Designing a minibinder for the TipAS antibiotic-recognition domain

A phenylalanine sits on a helix crowded with lysines and glutamates, an oily spot in highly charged surroundings. It marks the site considered here on a TipAS antibiotic-recognition domain-containing protein from Bacillales. All structures and binding effects below are computed, not measured, and may be mistaken.

The target sequence is: MSSPWEYFTPEQQNKLKQKFEQFDPEQLKRMRKESNEILGKLRAGLEAEIPPTDPAIVSFARLLEEQKALFHDHDPEYERAIERFHLEHPYQEDHGINLRFYQYIQKAASAR

The starting binder, 64 residues long, is: SEEEEDELLDEAFRLIREAIEEGDDAIDPYILDLFYLIPPGGDDSAIEQLIEELKERRERHRRQ

This is the structural model for those sequences.
Amino acid sequence: MSSPWEYFTPEQQNKLKQKFEQFDPEQLKRMRKESNEILGKLRAGLEAEIPPTDPAIVSFARLLEEQKALFHDHDPEYERAIERFHLEHPYQEDHGINLRFYQYIQKAASAR
Amino acid sequence: SEEEEDELLDEAFRLIREAIEEGDDAIDPYILDLFYLIPPGGDDSAIEQLIEELKERRERHRRQ
Repeated sequence: MSSPWEYFTPEQQNKLKQKFEQFDPEQLKRMRKESNEILGKLRAGLEAEIPPTDPAIVSFARLLEEQKALFHDHDPEYERAIERFHLEHPYQEDHGINLRFYQYIQKAASAR
Repeated sequence: SEEEEDELLDEAFRLIREAIEEGDDAIDPYILDLFYLIPPGGDDSAIEQLIEELKERRERHRRQ
């Protein structure tokens, strides 16, 4: 099964490994649990056909973006690589996120 | 359960740290999996699958 990892440069891959090594296990568990809860809310919104411009959906998507930034410091090259993966593999799920769900989250995170 | 998920995560993190210490250069995709956060609603099967993949990789790496 393909993943976004193959779209990262070796330098980007090493940065993620270093970030993983900086957090202790309890921090990593908290981060994963919080992100799973946020993704659950976003998935429920998508399944209920709630528009990505809904304020609650926007808030959850922005919280998820901040969670991911802990690992890549808002580096747009990481987001570009993930986007490229989803565009090239629209029906493939990366941890339960396919292109449709990815685009829903990105629209919500970009809403102003 | 939350307790079972917590124990599975402890094992997954331990396996990843062991792989890094053993110089497994190809472990990075599994790190991404954990940080991108496996999303199907607290489903332990995704974590169990990750653990099985990590164990399989560790055995393959140790044969080299």

That phenylalanine is target F20, and binder residues F13, I16, R17, I20 and I31 gather around it. Acidic side chains on the binder's first helix pair with target K29, R32 and K33, while its second helix reaches target W5, F8, F71 and H95. Every change is made in the binder, and each candidate is compared with the best design so far.

What do D10W, F13W, I16W and L37Q do together? Predicted affinity falls, and the changes are dropped. Binder D10 had a salt bridge with target K29, and binder F13 and I16 lay against target F20. The candidate cannot be placed reliably, perhaps because so many tryptophans overcrowd one helix face.

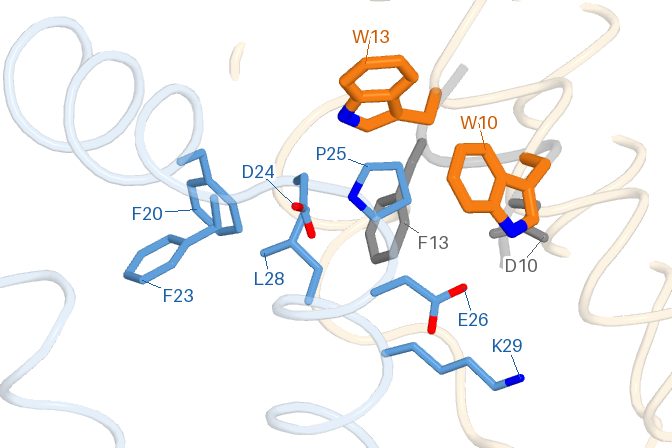
F13W and D10W are shown near target F20, P25, E26 and K29, with old side chains gray, new ones orange and target residues blue. Only one of the repeated predictions is pictured each time, with dashes for its possible hydrogen bonds; the text counts only contacts that most of the models share.

How about D10E, I20K and I31E? Predicted binding is weaker, so the starting design stays. Both isoleucines touched target K17 and F20. The new contacts are uncertain, but charged groups are plausibly poor substitutes where hydrocarbon covered an aromatic ring.

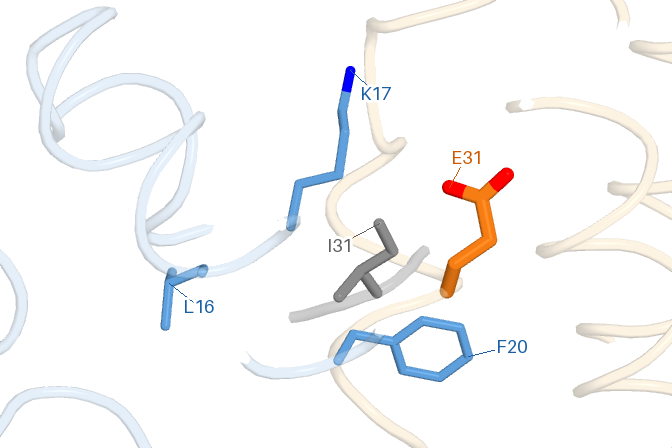
I31E is shown by target L16, K17 and F20, with the candidate laid onto the earlier pose.

What follows from L34V in the second helix and I38P in the loop after it? Predicted affinity rises, and both are kept. Position 34 still only grazes target R32. Binder I38 touched target H95 and made a backbone hydrogen bond to target N36, whereas the proline's backbone bonds to target R32. A stiffer loop may outweigh the lost salt bridge between binder D6 and target K29.

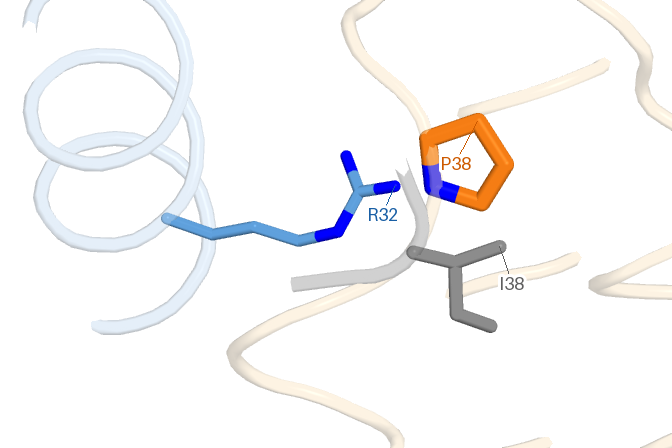
I38P is shown beside target R32, with the old binder laid onto the new pose.

Do I20L, F35L and R63A make a difference? They are predicted to be neutral and are not kept. Binder L20 adds target F20 to that position's contact with target E21. Binder L35 retains target F71 but loses target F20 and L28, so gain and loss may cancel.

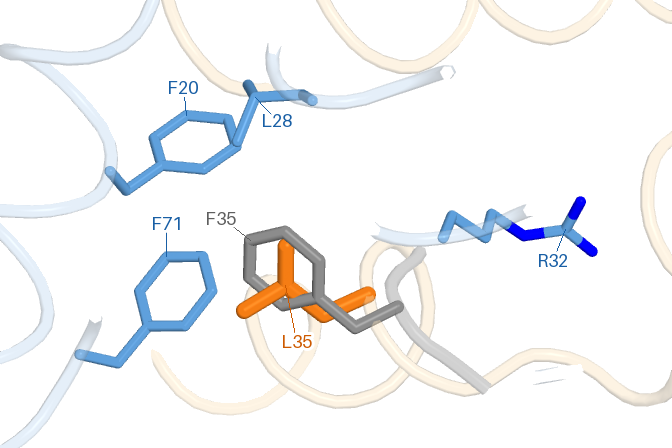
F35L is shown among target F20, L28, R32 and F71.

And I20L with F35L, leaving binder R63 alone? Predicted affinity again holds level, and neither is adopted. Binder L20 reaches target K17, F20 and E21, while binder L35 meets only target F71. The matching outcomes suggest that R63A, which has no steady target partner, matters little.

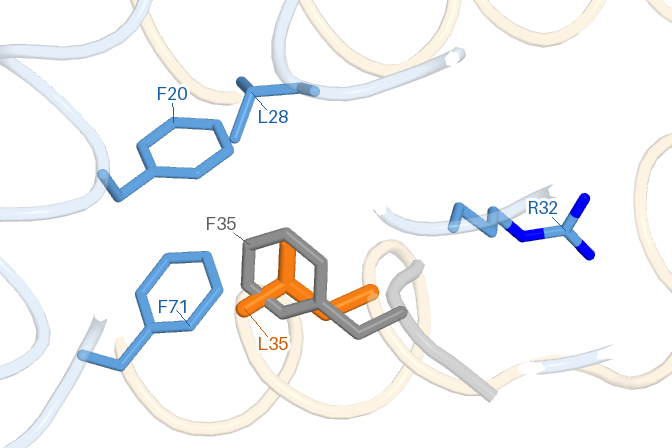
This candidate's F35L appears with target F20, L28, R32 and F71.

What if the second helix takes L32P and D33G? Predicted binding is about the same, and the pair is set aside. These positions give up target W5, F8 and H95, but the binder shifts, bringing its D28 to target S3 and its P29 to target K17. The new contacts may compensate, although proline and glycine usually unsettle helices.

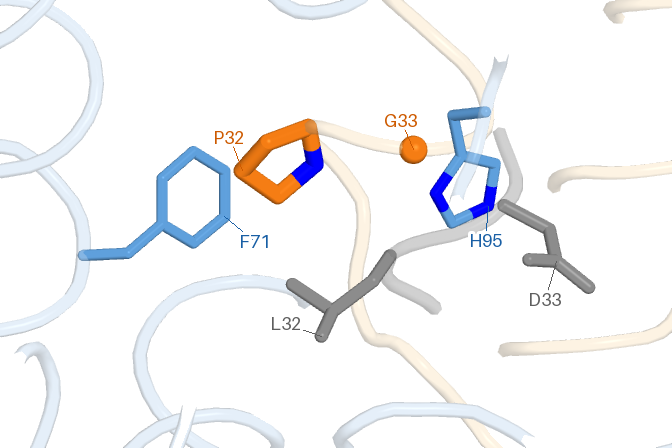
L32P and D33G are shown near target F71 and H95, with the old binder laid onto the new pose.

How does a candidate with D10V, I20L, P39Q and E59D fare? It is expected to enhance affinity and becomes the best design so far. Valine gives up the salt bridge to target K29 but rests against that lysine and target E26, without the aspartate's repulsion of that glutamate. Binder L20 adds target K17 and F20, binder Q39 meets target R32, and binder D6 pairs with target K29 and K33. No single change can claim the credit.

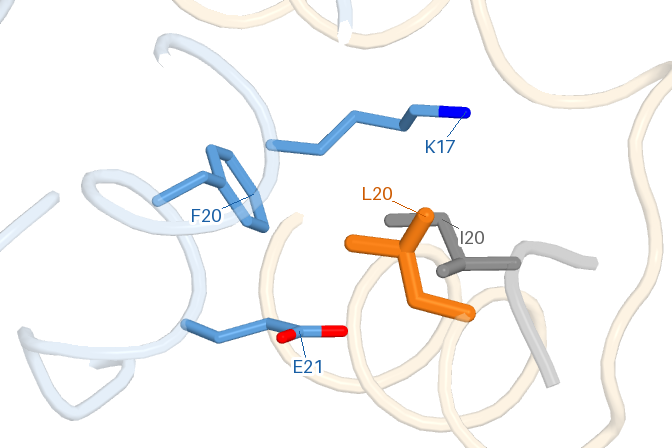
I20L is shown with target K17, F20 and E21.

What does R57L do alone in the third helix? It is predicted to be beneficial and is carried forward. Neither side chain steadily touches the target. Elsewhere, binder R17 gains target L28, while binder I16 and L20 lose target F20. These contacts do not explain the improvement.

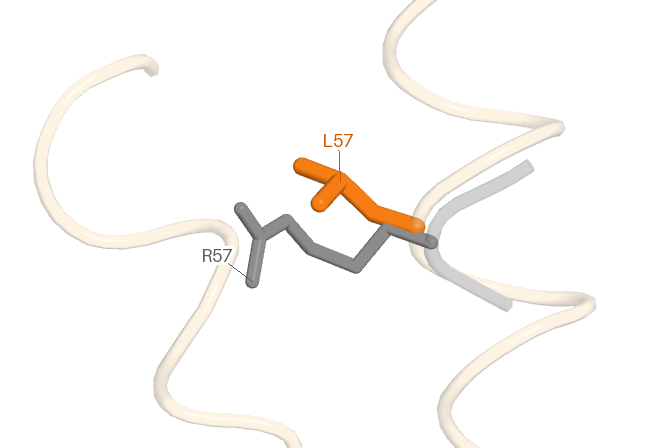
R57L is shown with no target residue close enough to draw.

What comes of D6T, L20A, F35M and L37Y? Predicted affinity falls sharply, and all are discarded. Binder D6 had paired with target K29 and K33, binder L20 had touched target K17 and E21, and binder F35 had met target F20 and F71. No dependable arrangement emerges, possibly because charge pairing and nonpolar contact are reduced at once.

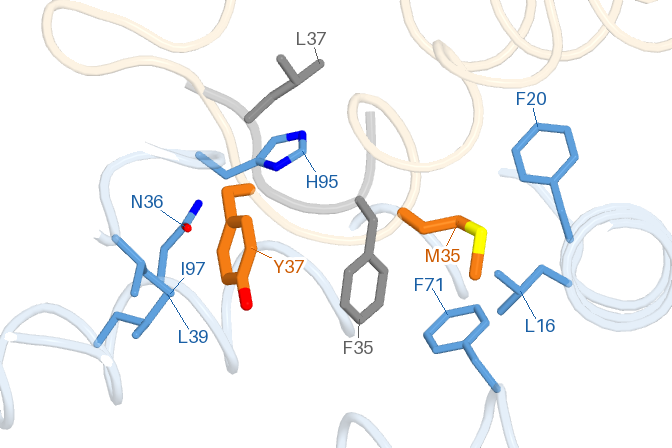
F35M and L37Y are shown near target F20, N36, L39, F71 and H95.

How does F35L do alongside A46R? The pair is predicted to be deleterious and is left behind. Leucine still touches target F20 and F71, but position 35 loses its backbone hydrogen bond to target R32, and binder I31 loses target F20. Binder R46 has no steady target partner, yet an indirect effect from it cannot be excluded.

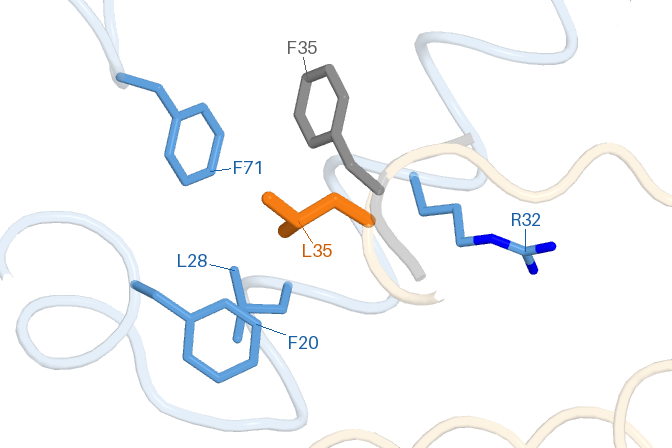
F35L is drawn against target F20, L28, R32 and F71.

What about F13W with L37R? Predicted binding is much weaker, so neither stays. Binder F13 was nestled among target F20, P25, L28, K29 and R32, and the backbone of binder L37 bonded to target R32 and N36. The new complex is too uncertain to read, but tryptophan may overfill that space, and arginine may repel target R32.

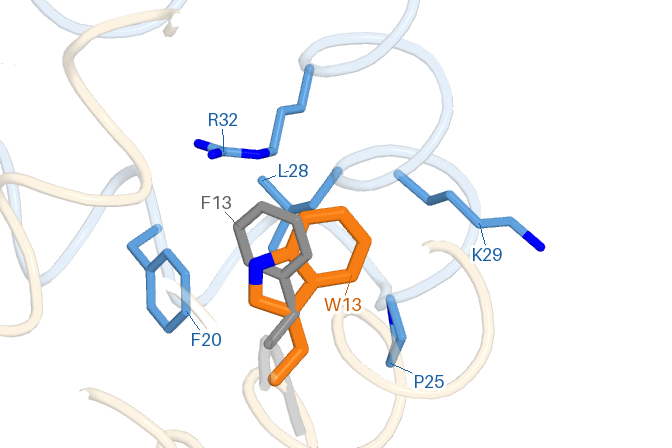
F13W is shown amid target F20, P25, L28, K29 and R32.

Where do R14E, D28A and L37M lead? Predicted affinity scarcely moves, and the best design so far stands. Binder E14 settles against target P25. Binder A28 trades a salt bridge with target K17 for simple contact, while binder M37 keeps the backbone bond to target R32 but not to target N36.

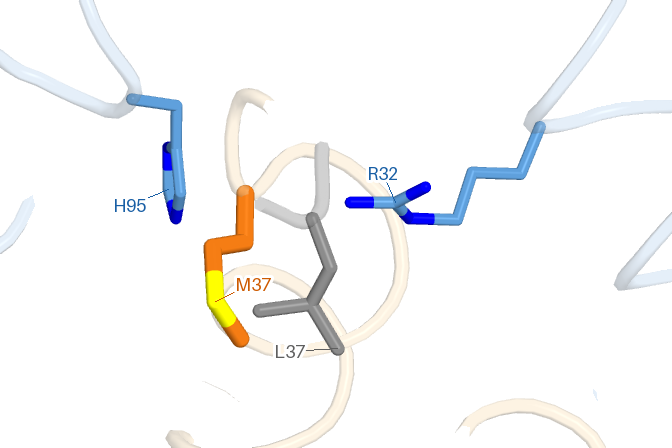
L37M is shown near target R32 and H95.

What is the effect of L9H, R14Y and F35Y? They are expected to reduce affinity greatly and are rejected. Binder L9 had rested against target K29 and R32, and binder F35 against target F20 and F71. The candidate has no trustworthy placement, though polar groups at these formerly nonpolar positions are a plausible cause.

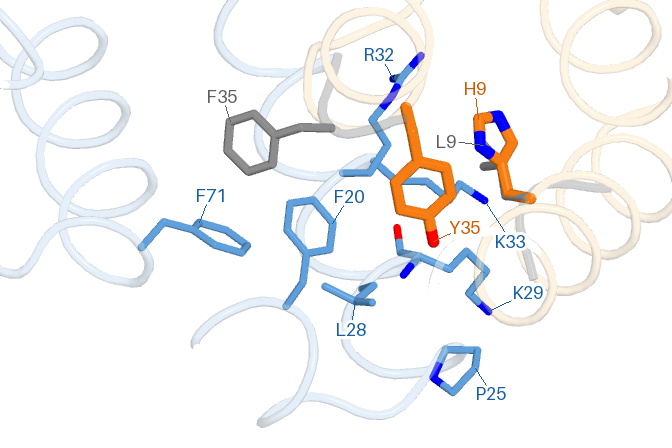
F35Y and L9H are shown by target F20, K29, R32 and F71, with the candidate laid onto the earlier pose.

How do L9V, D24N and D28A turn out? Predicted binding is stronger, and all are retained. Valine preserves leucine's contacts with target K29 and R32. Binder A28 touches target W5 and K17 without the old salt bridge, binder P29 gains target W5, and binder F35 gains target S35. Smaller side chains may let the helices settle, although D28A also appeared in a neutral candidate.

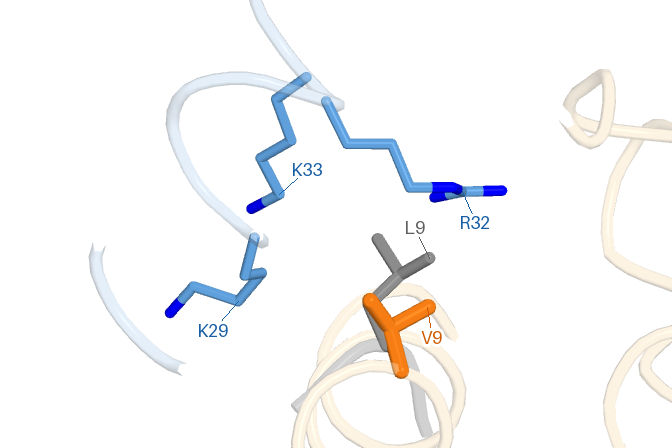
L9V is shown beside target K29, R32 and K33.

What does L37M do by itself? The change is predicted to be neutral, and leucine remains. The backbone keeps its hydrogen bond to target R32 and adds one to target N36. Since this position works through its main chain, similar side chains may be interchangeable.

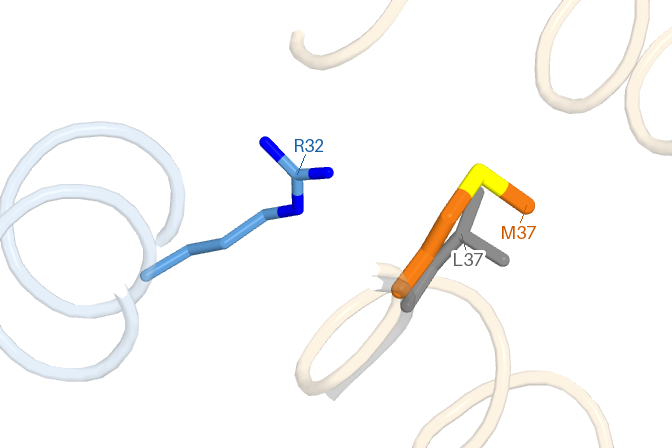
L37M is shown next to target R32.

What happens with L32Y, F35L, L37S and Q39P? Predicted affinity falls steeply, and none is kept. Binder Y32 touches more of the target than leucine did and hydrogen-bonds to target D94. However, position 35 loses target M31, R32 and S35, and binder D25 and A28 lose target K17. The added contacts apparently cannot repay those losses.

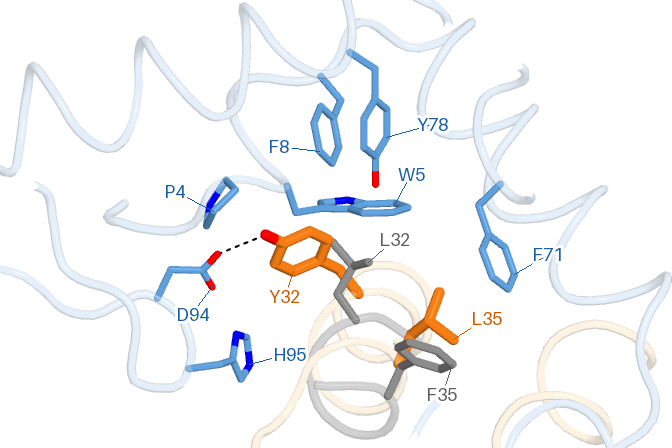
L32Y and F35L are shown with target W5, F8, F71, D94 and H95.

Do I27V and P40D alter anything? Together they are predicted to be beneficial, and both are adopted. Neither position steadily contacts the target, before or after. The backbone of binder Q39 gains a hydrogen bond to target N36, but binder F13 loses target R32 and binder L20 loses target E21, so the contacts offer no clear explanation.

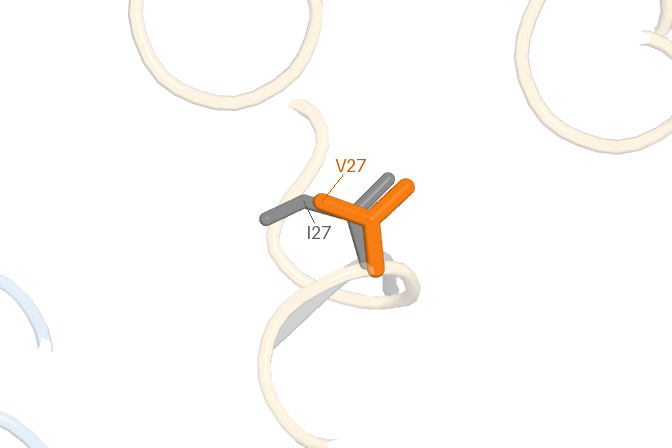
I27V is shown without target residues, as none lies close enough.

What results from D6G, V10D and F35K? The set is predicted to be strongly deleterious and is dropped. Glycine forfeits the salt bridge to target K33. Binder D10 pairs with target K29 but again sits near the like charge of target E26. Binder K35 puts a charged side chain against nonpolar target M31 and F71, which is probably costly.

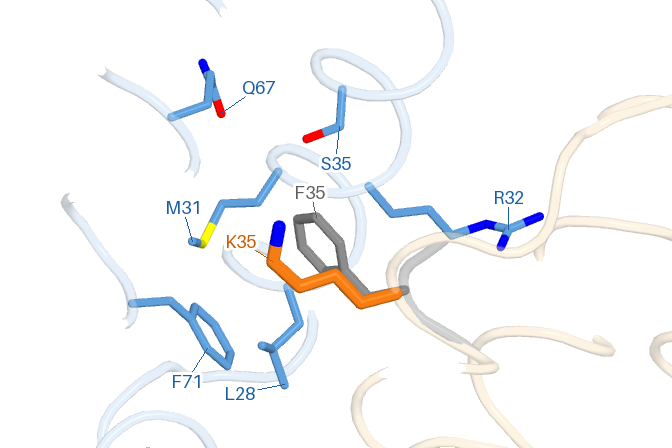
F35K is shown among target L28, M31, R32, S35 and F71.

The best design overall carries L9V, D10V, I20L, D24N, I27V, D28A, L34V, I38P, P39Q, P40D, R57L and E59D, and its predicted binding is far stronger than the starting design's.

Its sequence is: SEEEEDELVVEAFRLIREALEEGNDAVAPYILDVFYLPQDGGDDSAIEQLIEELKELRDRHRRQ

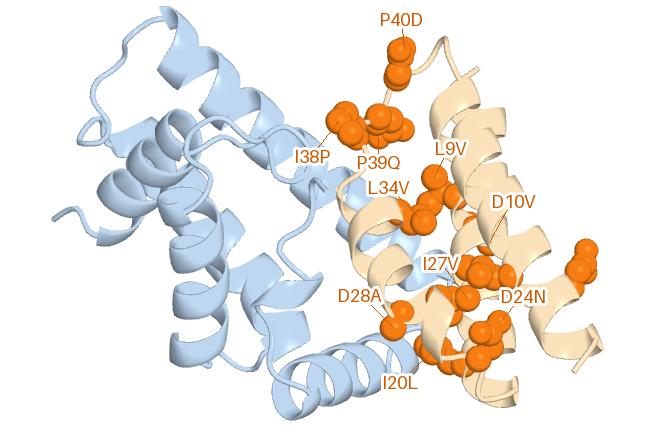
The final complex is shown with the target pale blue, the binder pale orange and side chains that differ from the start as orange spheres.

The predictions favor a binder that surrounds target F20 with nonpolar side chains, here F13, I16, L20 and I31, and sets its own F35 against target M31 and F71. Phenylalanine is the safest choice at binder positions 13 and 35. Candidates with tryptophan at 13, or methionine, tyrosine or lysine at 35, lose predicted affinity, and those with leucine at 35 at best break even, although none of these changes is tried alone.

Around that core, the predictions favor valine at binder positions 9 and 10, alanine at 28, and acidic residues at 2, 5 and 6 to pair with target R32 and K33. The binder backbone at 34, 37 and 39 should stay within hydrogen-bonding reach of target R32 or N36, and leucine is favored at binder position 57 despite having no steady target contact. The predictions argue against extra bulk on the first helix, charge in the nonpolar core and, more tentatively, an acid facing target E26.